# Redesigning a minibinder against a Bacteroidota OmpA family protein

Target, an OmpA family protein from Bacteroidota (possibly a single domain): MKKIPKKSPASVSEPVAISEPVILKNVFFDTASSELRPESFSELEKLKNFLNENPGLVIRIQGHTDNVGEDLYNKDLSLARAKAVYQFLIDKGISLQRLSFEGFGEIQPIDSNDTEQGRQNNRRTEFVVLSSKPE

Starting minibinder: GLRTVRVRFFDPDADEDAGDPSTYEVTFRIPRGAPITDEVARIVALAYMFQLLQDGRSPAAARRVRRRLLRKLRELQ

Predicted starting complex, target first:
């Protein structure tokens, strides 16, 4: 059994997000890759600064794909991509207790998978605010 | 359940030469019957400011819009 889960510890009720998801518009991966392209670092520095300026915030990083390919493959890819963002923030000093990640694969589209633009819109990484603790 | 809050506000100081809008609509969800707490208002306004910065809005303009949104949210408390 793995000691550290890939996402927040599971329970019957997951924490309710306070905010609508915020798409990380400038976070990029090559096709079928979970390695962050260097062009992503500016956006992730902004997220790091946001978290530093608001030390009580707890967020979940969420990965999504379009519907091309197998469901389980897309689930694993989206999880690995969310984990890459999570790891970037950990490496920059954000506390483990403030971060979680989850991959949704293709099951939460925000646009039509019948067009290339819709599929592009569904291939996204986002975060949600889960809570804020008083300091 | 959740309810959707829709907030509209105006920025009379919008930089028209930069193409910045003067009217805004922001939505978010909270539990039914729950008030908009100071915590919720701050988080919503900060998340929106983050989106504006992503979109290339100047830091000064993004901070101004955040303040106007925060003020509007506090009126709803």
């Amino acid at each position: 059994m793995k000691k550290i889960p890939k996402k927040s510890p599971a329970s019957v009720s997951e924490p309710v997000a306070i905010s609508e998801p915020v798409i990380l518009k400038n976070v990029f991966f090559d096709t079928a890759s979970s390695e962050l392209r260097p062009e992503s670092f500016s956006e992730l520095e902004k997220l790091k600064n946001f978290l530093n300026e608001n030390p009580g915030l707890v967020i979940r990083i969420q990965g999504h794909t379009d519907n091309v390919g197998e469901d389980l493959y897309n689930k694993d890819l989206s999880l690995a991509r969310a984990k890459a963002v999570y790891q970037f923030l950990i490496d920059k000093g954000i506390s483990l207790q403030r971060l979680s990640f989850e991959g949704f694969g293709e099951i939460q589209p925000i646009d039509s998978n019948d067009t290339e633009q819709g599929r592009q819109n569904n291939r996204r990484t986002e975060f949600v605010v889960l809570s804020s603790k008083p300091e | 359940g959740l309810r959707t809050v829709r907030v509209r506000f105006f920025d009379p100081d919008a930089d028209e030469d930069a193409g910045d809008p003067s009217t805004y609509e922001v939505t978010f969800r909270i539990p039914r019957g729950a008030p908009i707490t100071d915590e919720v208002a701050r988080i919503v306004a900060l998340a929106y400011m983050f989106q504006l910065l992503q979109d290339g809005r100047s830091p000064a303009a993004a901070r101004r819009v955040r303040r106007r949104l925060l003020r509007k949210l506090r009126e709803l408390q």

Every structure here, and every gain, loss or tie in binding, was estimated by computation rather than measured.

## The first helix and its neighboring strand

The binder with R29V+E39L+Q54E was predicted to be a far weaker hit than the starting design, which stayed as the working design. No reliable complex emerged. Originally, binder Arg29 formed a salt bridge with target Glu20, and binder Glu39 hydrogen-bonded to the backbone of target Ser132. Binder Gln54 hydrogen-bonded to target Glu43 and the Ile23 backbone. Valine and leucine side chains cannot make such bonds, and a glutamate might repel target Glu43.

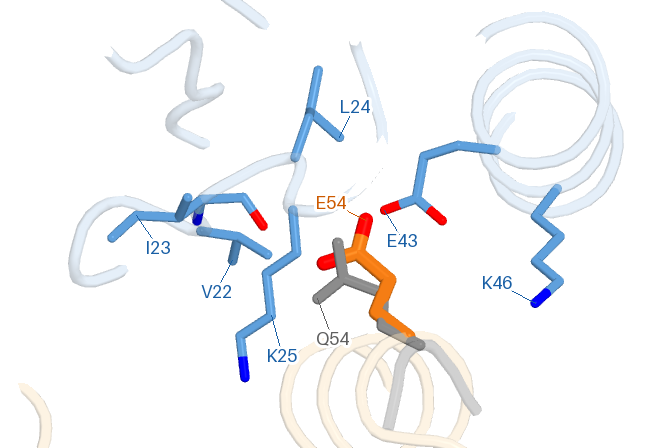
Q54E laid onto the earlier pose near target Ile23, Lys25 and Glu43, with the old side chain gray, the new one orange and target residues blue. Dashes in these pictures mark polar contacts in a single prediction; the text follows the consensus of the predictions, so the two can differ.

Carrying I30L+R32D+V40A, the binder formed a stronger predicted interaction, and it became the working design. In the binder's first helix, Ala40 touched target Ile18 as valine had. Binder Leu30, in the second strand, now grazed the same residue, while loop position 32 still had no lasting contact. These small differences did not explain the gain.

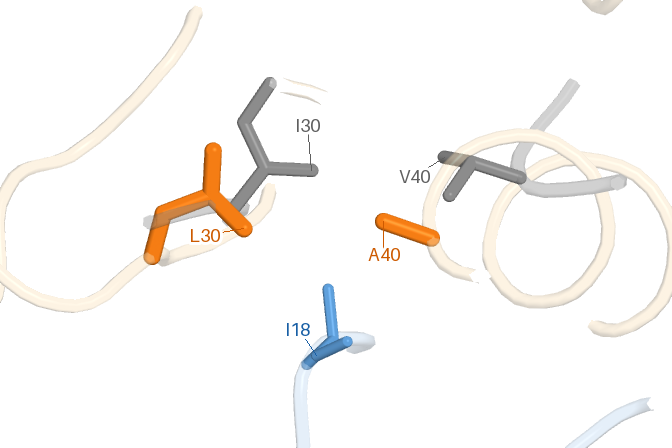
V40A and I30L beside target Ile18.

Predicted binding after V44I+M49L+F50Y was essentially unchanged, so the edits were left behind. Binder Ile44 met target Ile18 more fully than valine had, and binder Leu49 took over methionine's contact with target Phe50. Binder Tyr50 kept phenylalanine's place among target Val22, Leu24, Leu47, Phe50 and Phe127, adding a hydrogen bond to target Glu43. Binder Gln54 lost its own bond to that glutamate, perhaps offsetting the addition.

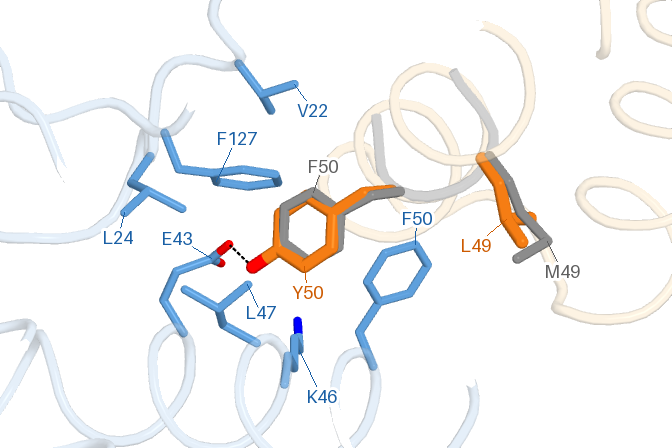
F50Y and M49L with target Val22, Leu24, Glu43, Leu47, Phe50 and Phe127.

The binder with R29P+R42Q was a weaker predicted hit than the working design. Binder Pro29 lay against target Ile18, Ser19 and Glu20 but gave up the salt bridge. Binder Arg42 had bonded to the backbone of target Ser132 and reached Pro134, whereas the shorter glutamine made no lasting contact. Either loss could have mattered.

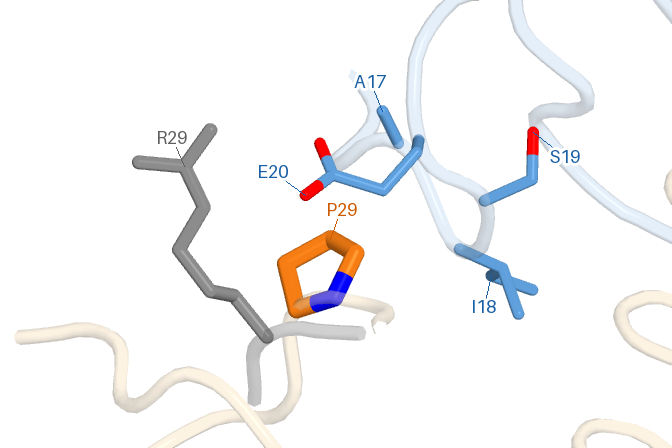
R29P alongside target Ile18, Ser19 and Glu20.

## The hydrophobic patch and its charged rim

Carrying R42Y+F50W+Q54D, the binder was modelled to interact far more weakly. Binder Tyr42 only brushed target Asn54, abandoning arginine's hold on Ser132, while binder Trp50 still occupied the hydrophobic patch. Binder Asp54 formed a salt bridge with target Lys46, but lost glutamine's hydrogen bonds and sat near the like charge of target Glu43. That repulsion may have outweighed the new bridge.

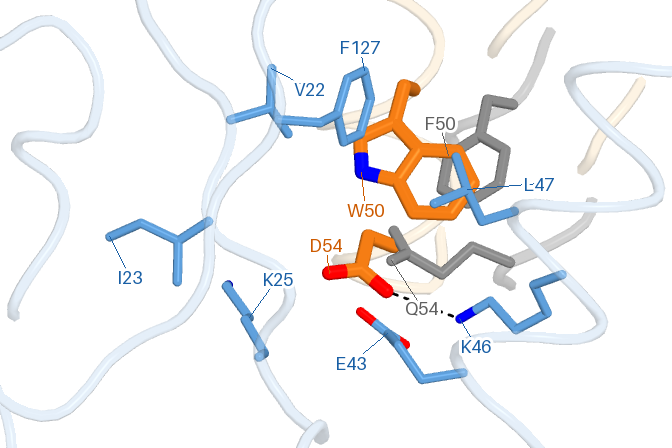
F50W and Q54D near target Val22, Ile23, Glu43, Lys46 and Phe127.

Predicted binding after F50L+D55E was greatly reduced, with no dependable placement on the target. Binder Phe50 had covered the hydrophobic patch, and binder Asp55 had paired with target Lys25. Leucine offers less surface than an aromatic ring, and glutamate carries its charge farther out, so either substitution might have spoiled the fit.

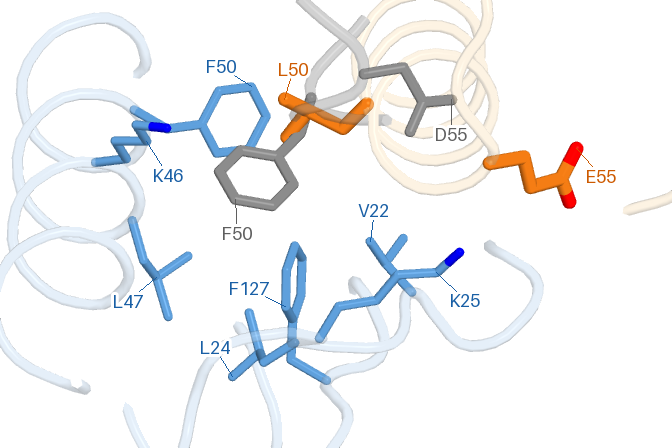
F50L and D55E with target Val22, Leu24, Lys25, Phe50 and Phe127.

## Along the target's terminal segments

The binder with P31K+E39G+I43L was predicted to be comparable to the working design and was not kept. Its pose shifted. Binder Lys31 gained a backbone hydrogen bond with target Val16, and binder Gly39 bonded through its backbone to target Glu135 in place of glutamate's bond to Ser132. Binder Leu43 retained isoleucine's contacts with target Val129 and Ser131 and reached Leu57. The new contacts apparently balanced the loss of the Arg29 salt bridge and Arg42's hold on target Ser132.

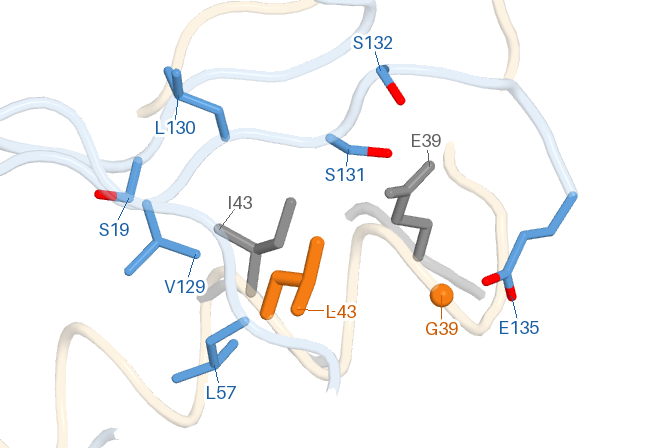
I43L and E39G near target Leu57, Val129, Ser131, Ser132 and Glu135.

Carrying A40V+R42I+L53E, the binder had a far weaker predicted interaction and no credible pose. The edits restored bulk beside target Ile18, removed the arginine that bonded to target Ser132, and put a charge where binder Leu53 had skimmed target Phe50. Each was a plausible liability.

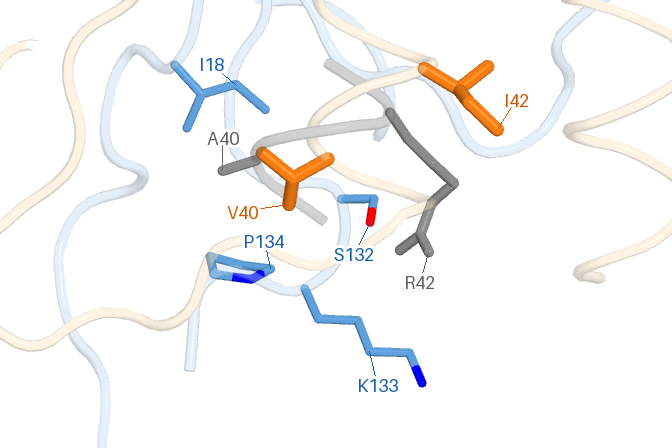
R42I and A40V with target Ile18, Ser132, Lys133 and Pro134.

Computed binding after R42I+L53F was greatly reduced, again without a trustworthy complex. This time binder Ala40 remained and position 53 stayed hydrophobic. Suspicion therefore fell on the shared Ile42, whose side chain cannot hydrogen-bond to target Ser132, although the larger Phe53 could also have interfered.

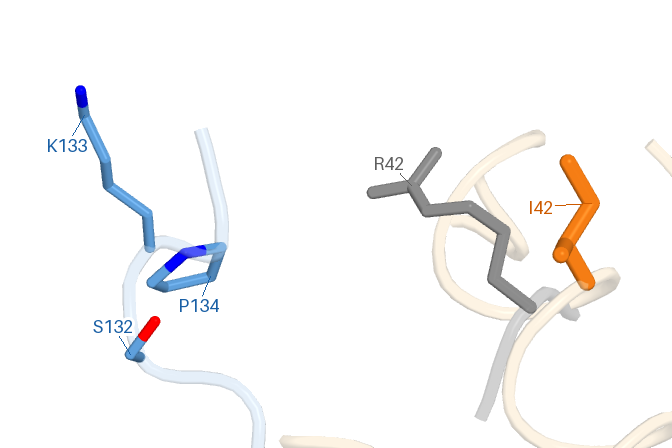
R42I beside target Ser132, Lys133 and Pro134.

The binder with I43N+L46A was a stronger predicted hit and became the working design. Binder Asn43 stayed against target Val129 and Ser131, while adding hydrogen bonds to Ser132 and the Leu130 backbone. Binder Ala46 kept leucine's contact with target Leu57 but released target Phe50, which binder Leu53 now met more fully. Either the polar bonds or the reduced bulk could have helped the helix settle.

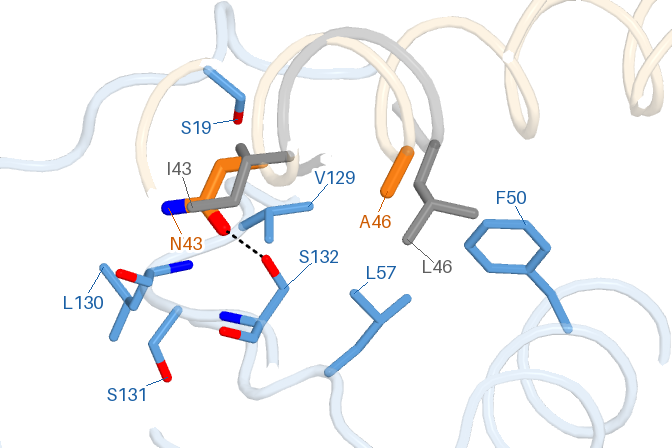
I43N and L46A among target Phe50, Leu57, Val129, Leu130, Ser131 and Ser132.

Carrying L30I+R42S+L53K, the binder formed a weaker predicted interaction in a shifted pose. Neither residue at binder position 30 held a lasting contact. Binder Ser42 lost arginine's reach to target Ser132, Lys133 and Pro134, and binder Lys53 lost leucine's contact with target Phe50. New hydrogen bonds to target Ile18, Glu20 and Ser132 seemingly failed to compensate.

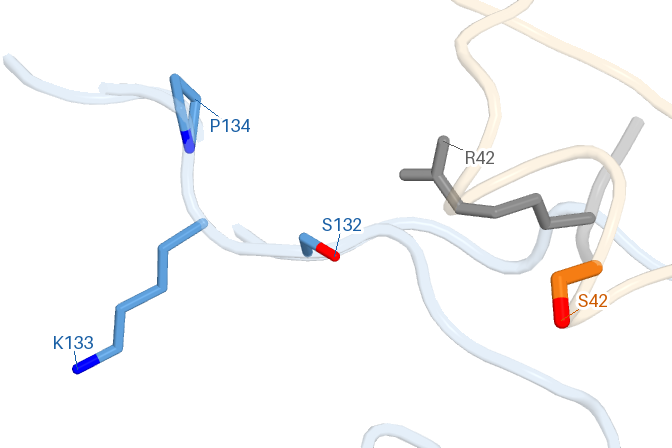
R42S near target Ser132, Lys133 and Pro134.

## Both ends of the helical contact

Predicted binding after P31L+Q54W was greatly reduced, and the binder could not be placed with confidence. Binder Pro31 had rested against target Val16, while binder Gln54 had bonded to target Glu43 and the Ile23 backbone. A rigid, bulky tryptophan may have suited that polar rim poorly, though losing the proline could also have altered the binder's strand.

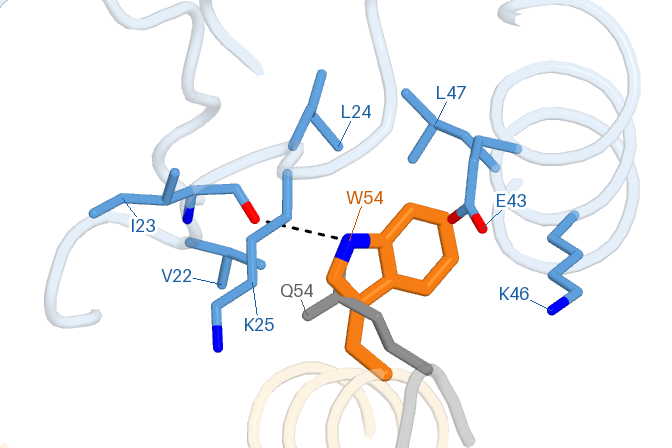
Q54W with target Ile23, Lys25, Glu43 and Lys46.

The binder with N43I+R66E+Q77R was predicted to be a stronger hit and replaced the working design. Binder Ile43 surrendered asparagine's hydrogen bonds but still touched target Val129 and Ser131, so those bonds appeared dispensable. Binder Glu66, in the second helix, lost arginine's faint contact with target Glu135, and terminal position 77 stayed out of contact. The gain may have been indirect: binder Arg63 now bonded to target Asn54 and the Glu53 backbone, and binder Glu39 regained its bond to target Ser132.

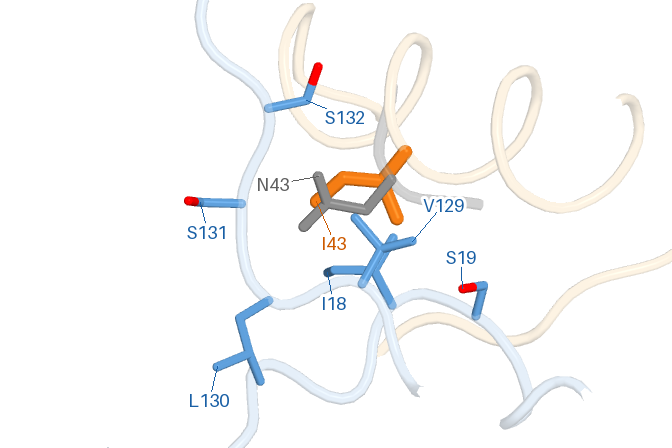
N43I beside target Val129, Leu130, Ser131 and Ser132.

Carrying A40V+A46L+A61S, the binder was computed to interact far more weakly, and its pose moved. Binder Val40 lost alanine's contact with target Ile18, while binder Leu46 touched target Leu57 just as alanine had. Binder position 61 remained away from the target. Larger side chains at 40 and 46 may have displaced the helix, consistent with the earlier gains in trials that shrank them.

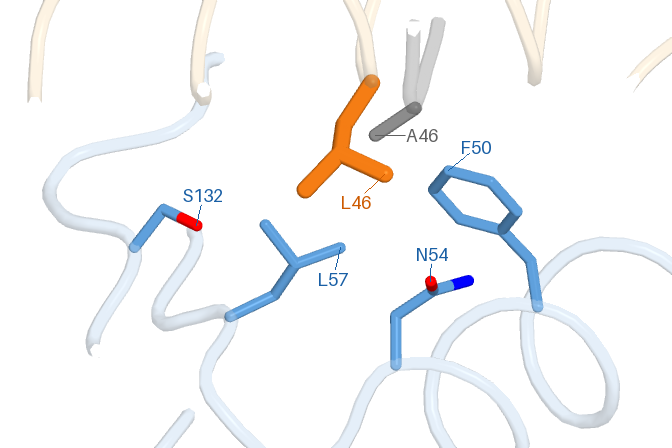
A46L near target Phe50, Asn54, Leu57 and Ser132.

Predicted binding after R42E+I43T+Q54T was greatly reduced, leaving no convincing pose. The edits reversed the charge that faced target Ser132, trimmed the hydrophobic side chain against target Val129, and shortened the residue that had reached target Ile23 and Glu43. Their separate effects could not be untangled.

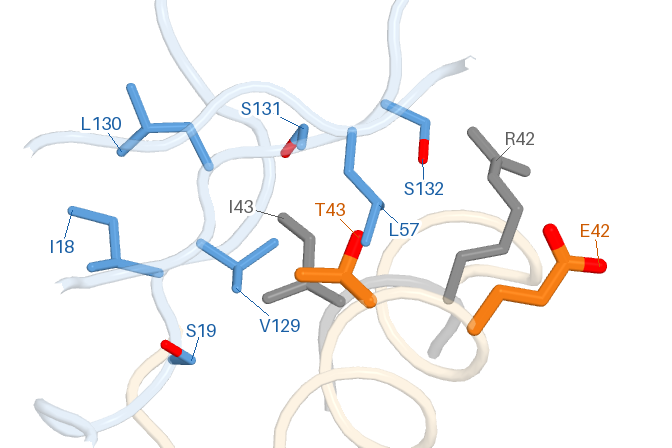
I43T and R42E with target Leu57, Val129, Ser131 and Ser132.

## Around target Glu43 and Phe50

The binder with M49L+F50Y+Q54R was a stronger predicted hit and became the working design. Binder Leu49 preserved the contact with target Phe50, and binder Tyr50 occupied the hydrophobic patch while bonding to target Glu43. Binder Arg54 lost glutamine's bond to that glutamate but kept the one to the target Ile23 backbone, despite the nearby positive charge of target Lys25. Binder Arg29 traded its salt bridge for a backbone bond with target Ile18. M49L and F50Y had been part of a tie earlier, so Arg54 may have complemented them, although the rest of the binder also differed.

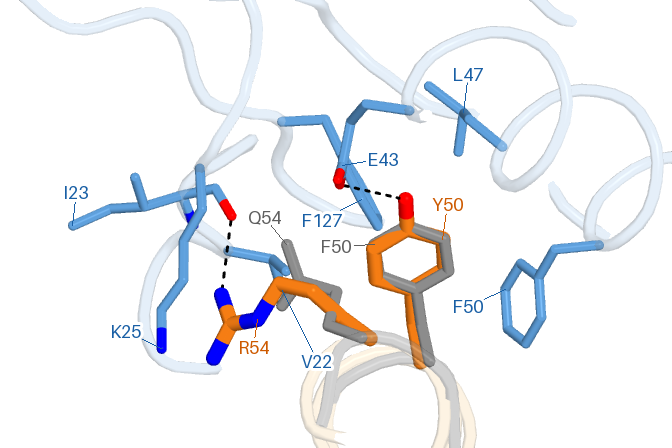
F50Y and Q54R with target Val22, Ile23, Lys25, Glu43, Phe50 and Phe127.

Carrying L49R+Y50F+R54Q, the binder formed a far weaker predicted interaction in a shifted pose. Binder Arg49 left target Phe50 for a salt bridge with target Glu53. Binder Phe50 stayed in the patch without the bond to target Glu43, and binder Gln54 kept the backbone bond to target Ile23. Contacts with target Val16, Ala17 and Ile18 were lost elsewhere. This variant differed from the previous working design only in having arginine instead of methionine at 49, which suggested that a salt bridge was a poor substitute for hydrophobic contact there.

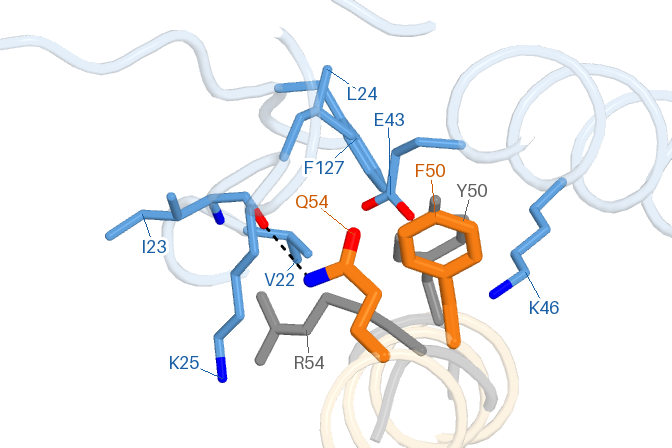
Y50F and R54Q near target Val22, Ile23, Lys25, Glu43 and Phe127.

## What the target favors

The best design carried I30L+R32D+V40A+L46A+M49L+F50Y+Q54R+R66E+Q77R. It was predicted to bind far better than the start, with a confidently modelled interface.

Final minibinder: GLRTVRVRFFDPDADEDAGDPSTYEVTFRLPDGAPITDEAARIVAAAYLYQLLRDGRSPAAARRVERRLLRKLRELR

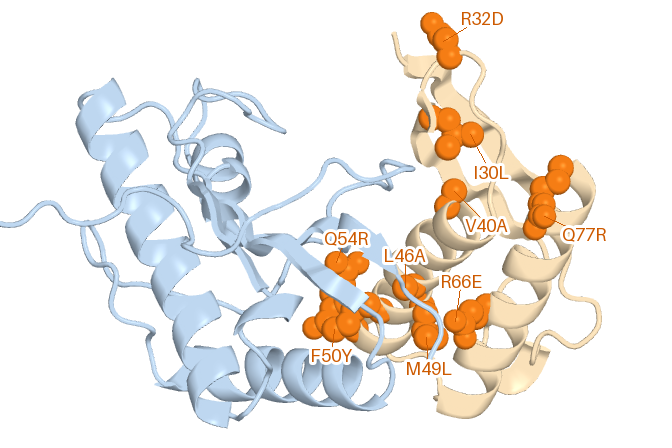
The whole final complex, with the target pale blue, the binder pale orange and side chains that differ from the start as orange spheres.

The predictions favored an interface carried mainly by the binder's first helix. Binder position 50 suited an aromatic ring against target Val22, Leu24, Leu47, Phe50 and Phe127, with tyrosine also reaching Glu43. Binder positions 49 and 53 suited flexible hydrophobic side chains beside target Phe50. At the rim, the favored designs placed a long hydrogen-bond donor, arginine or glutamine, at 54 to reach the target Ile23 backbone, and kept Asp55 opposite target Lys25.

Toward the other end of the helix, they retained binder Arg42 and Glu39 against target Ser132, with small alanines at 40 and 46. Binder position 43 was more tolerant, accepting isoleucine, leucine or asparagine against target Val129. The binder's second strand lay along the target's N-terminal segment, where its salt bridge to Glu20 was not essential.

Since edits always came in groups, most individual preferences remained inferences. With that caution, the predictions argued against replacing binder Arg42, enlarging 40 or 46, charging 49 or 53, putting leucine or tryptophan at 50, and placing an acidic, short or bulky aromatic residue at 54.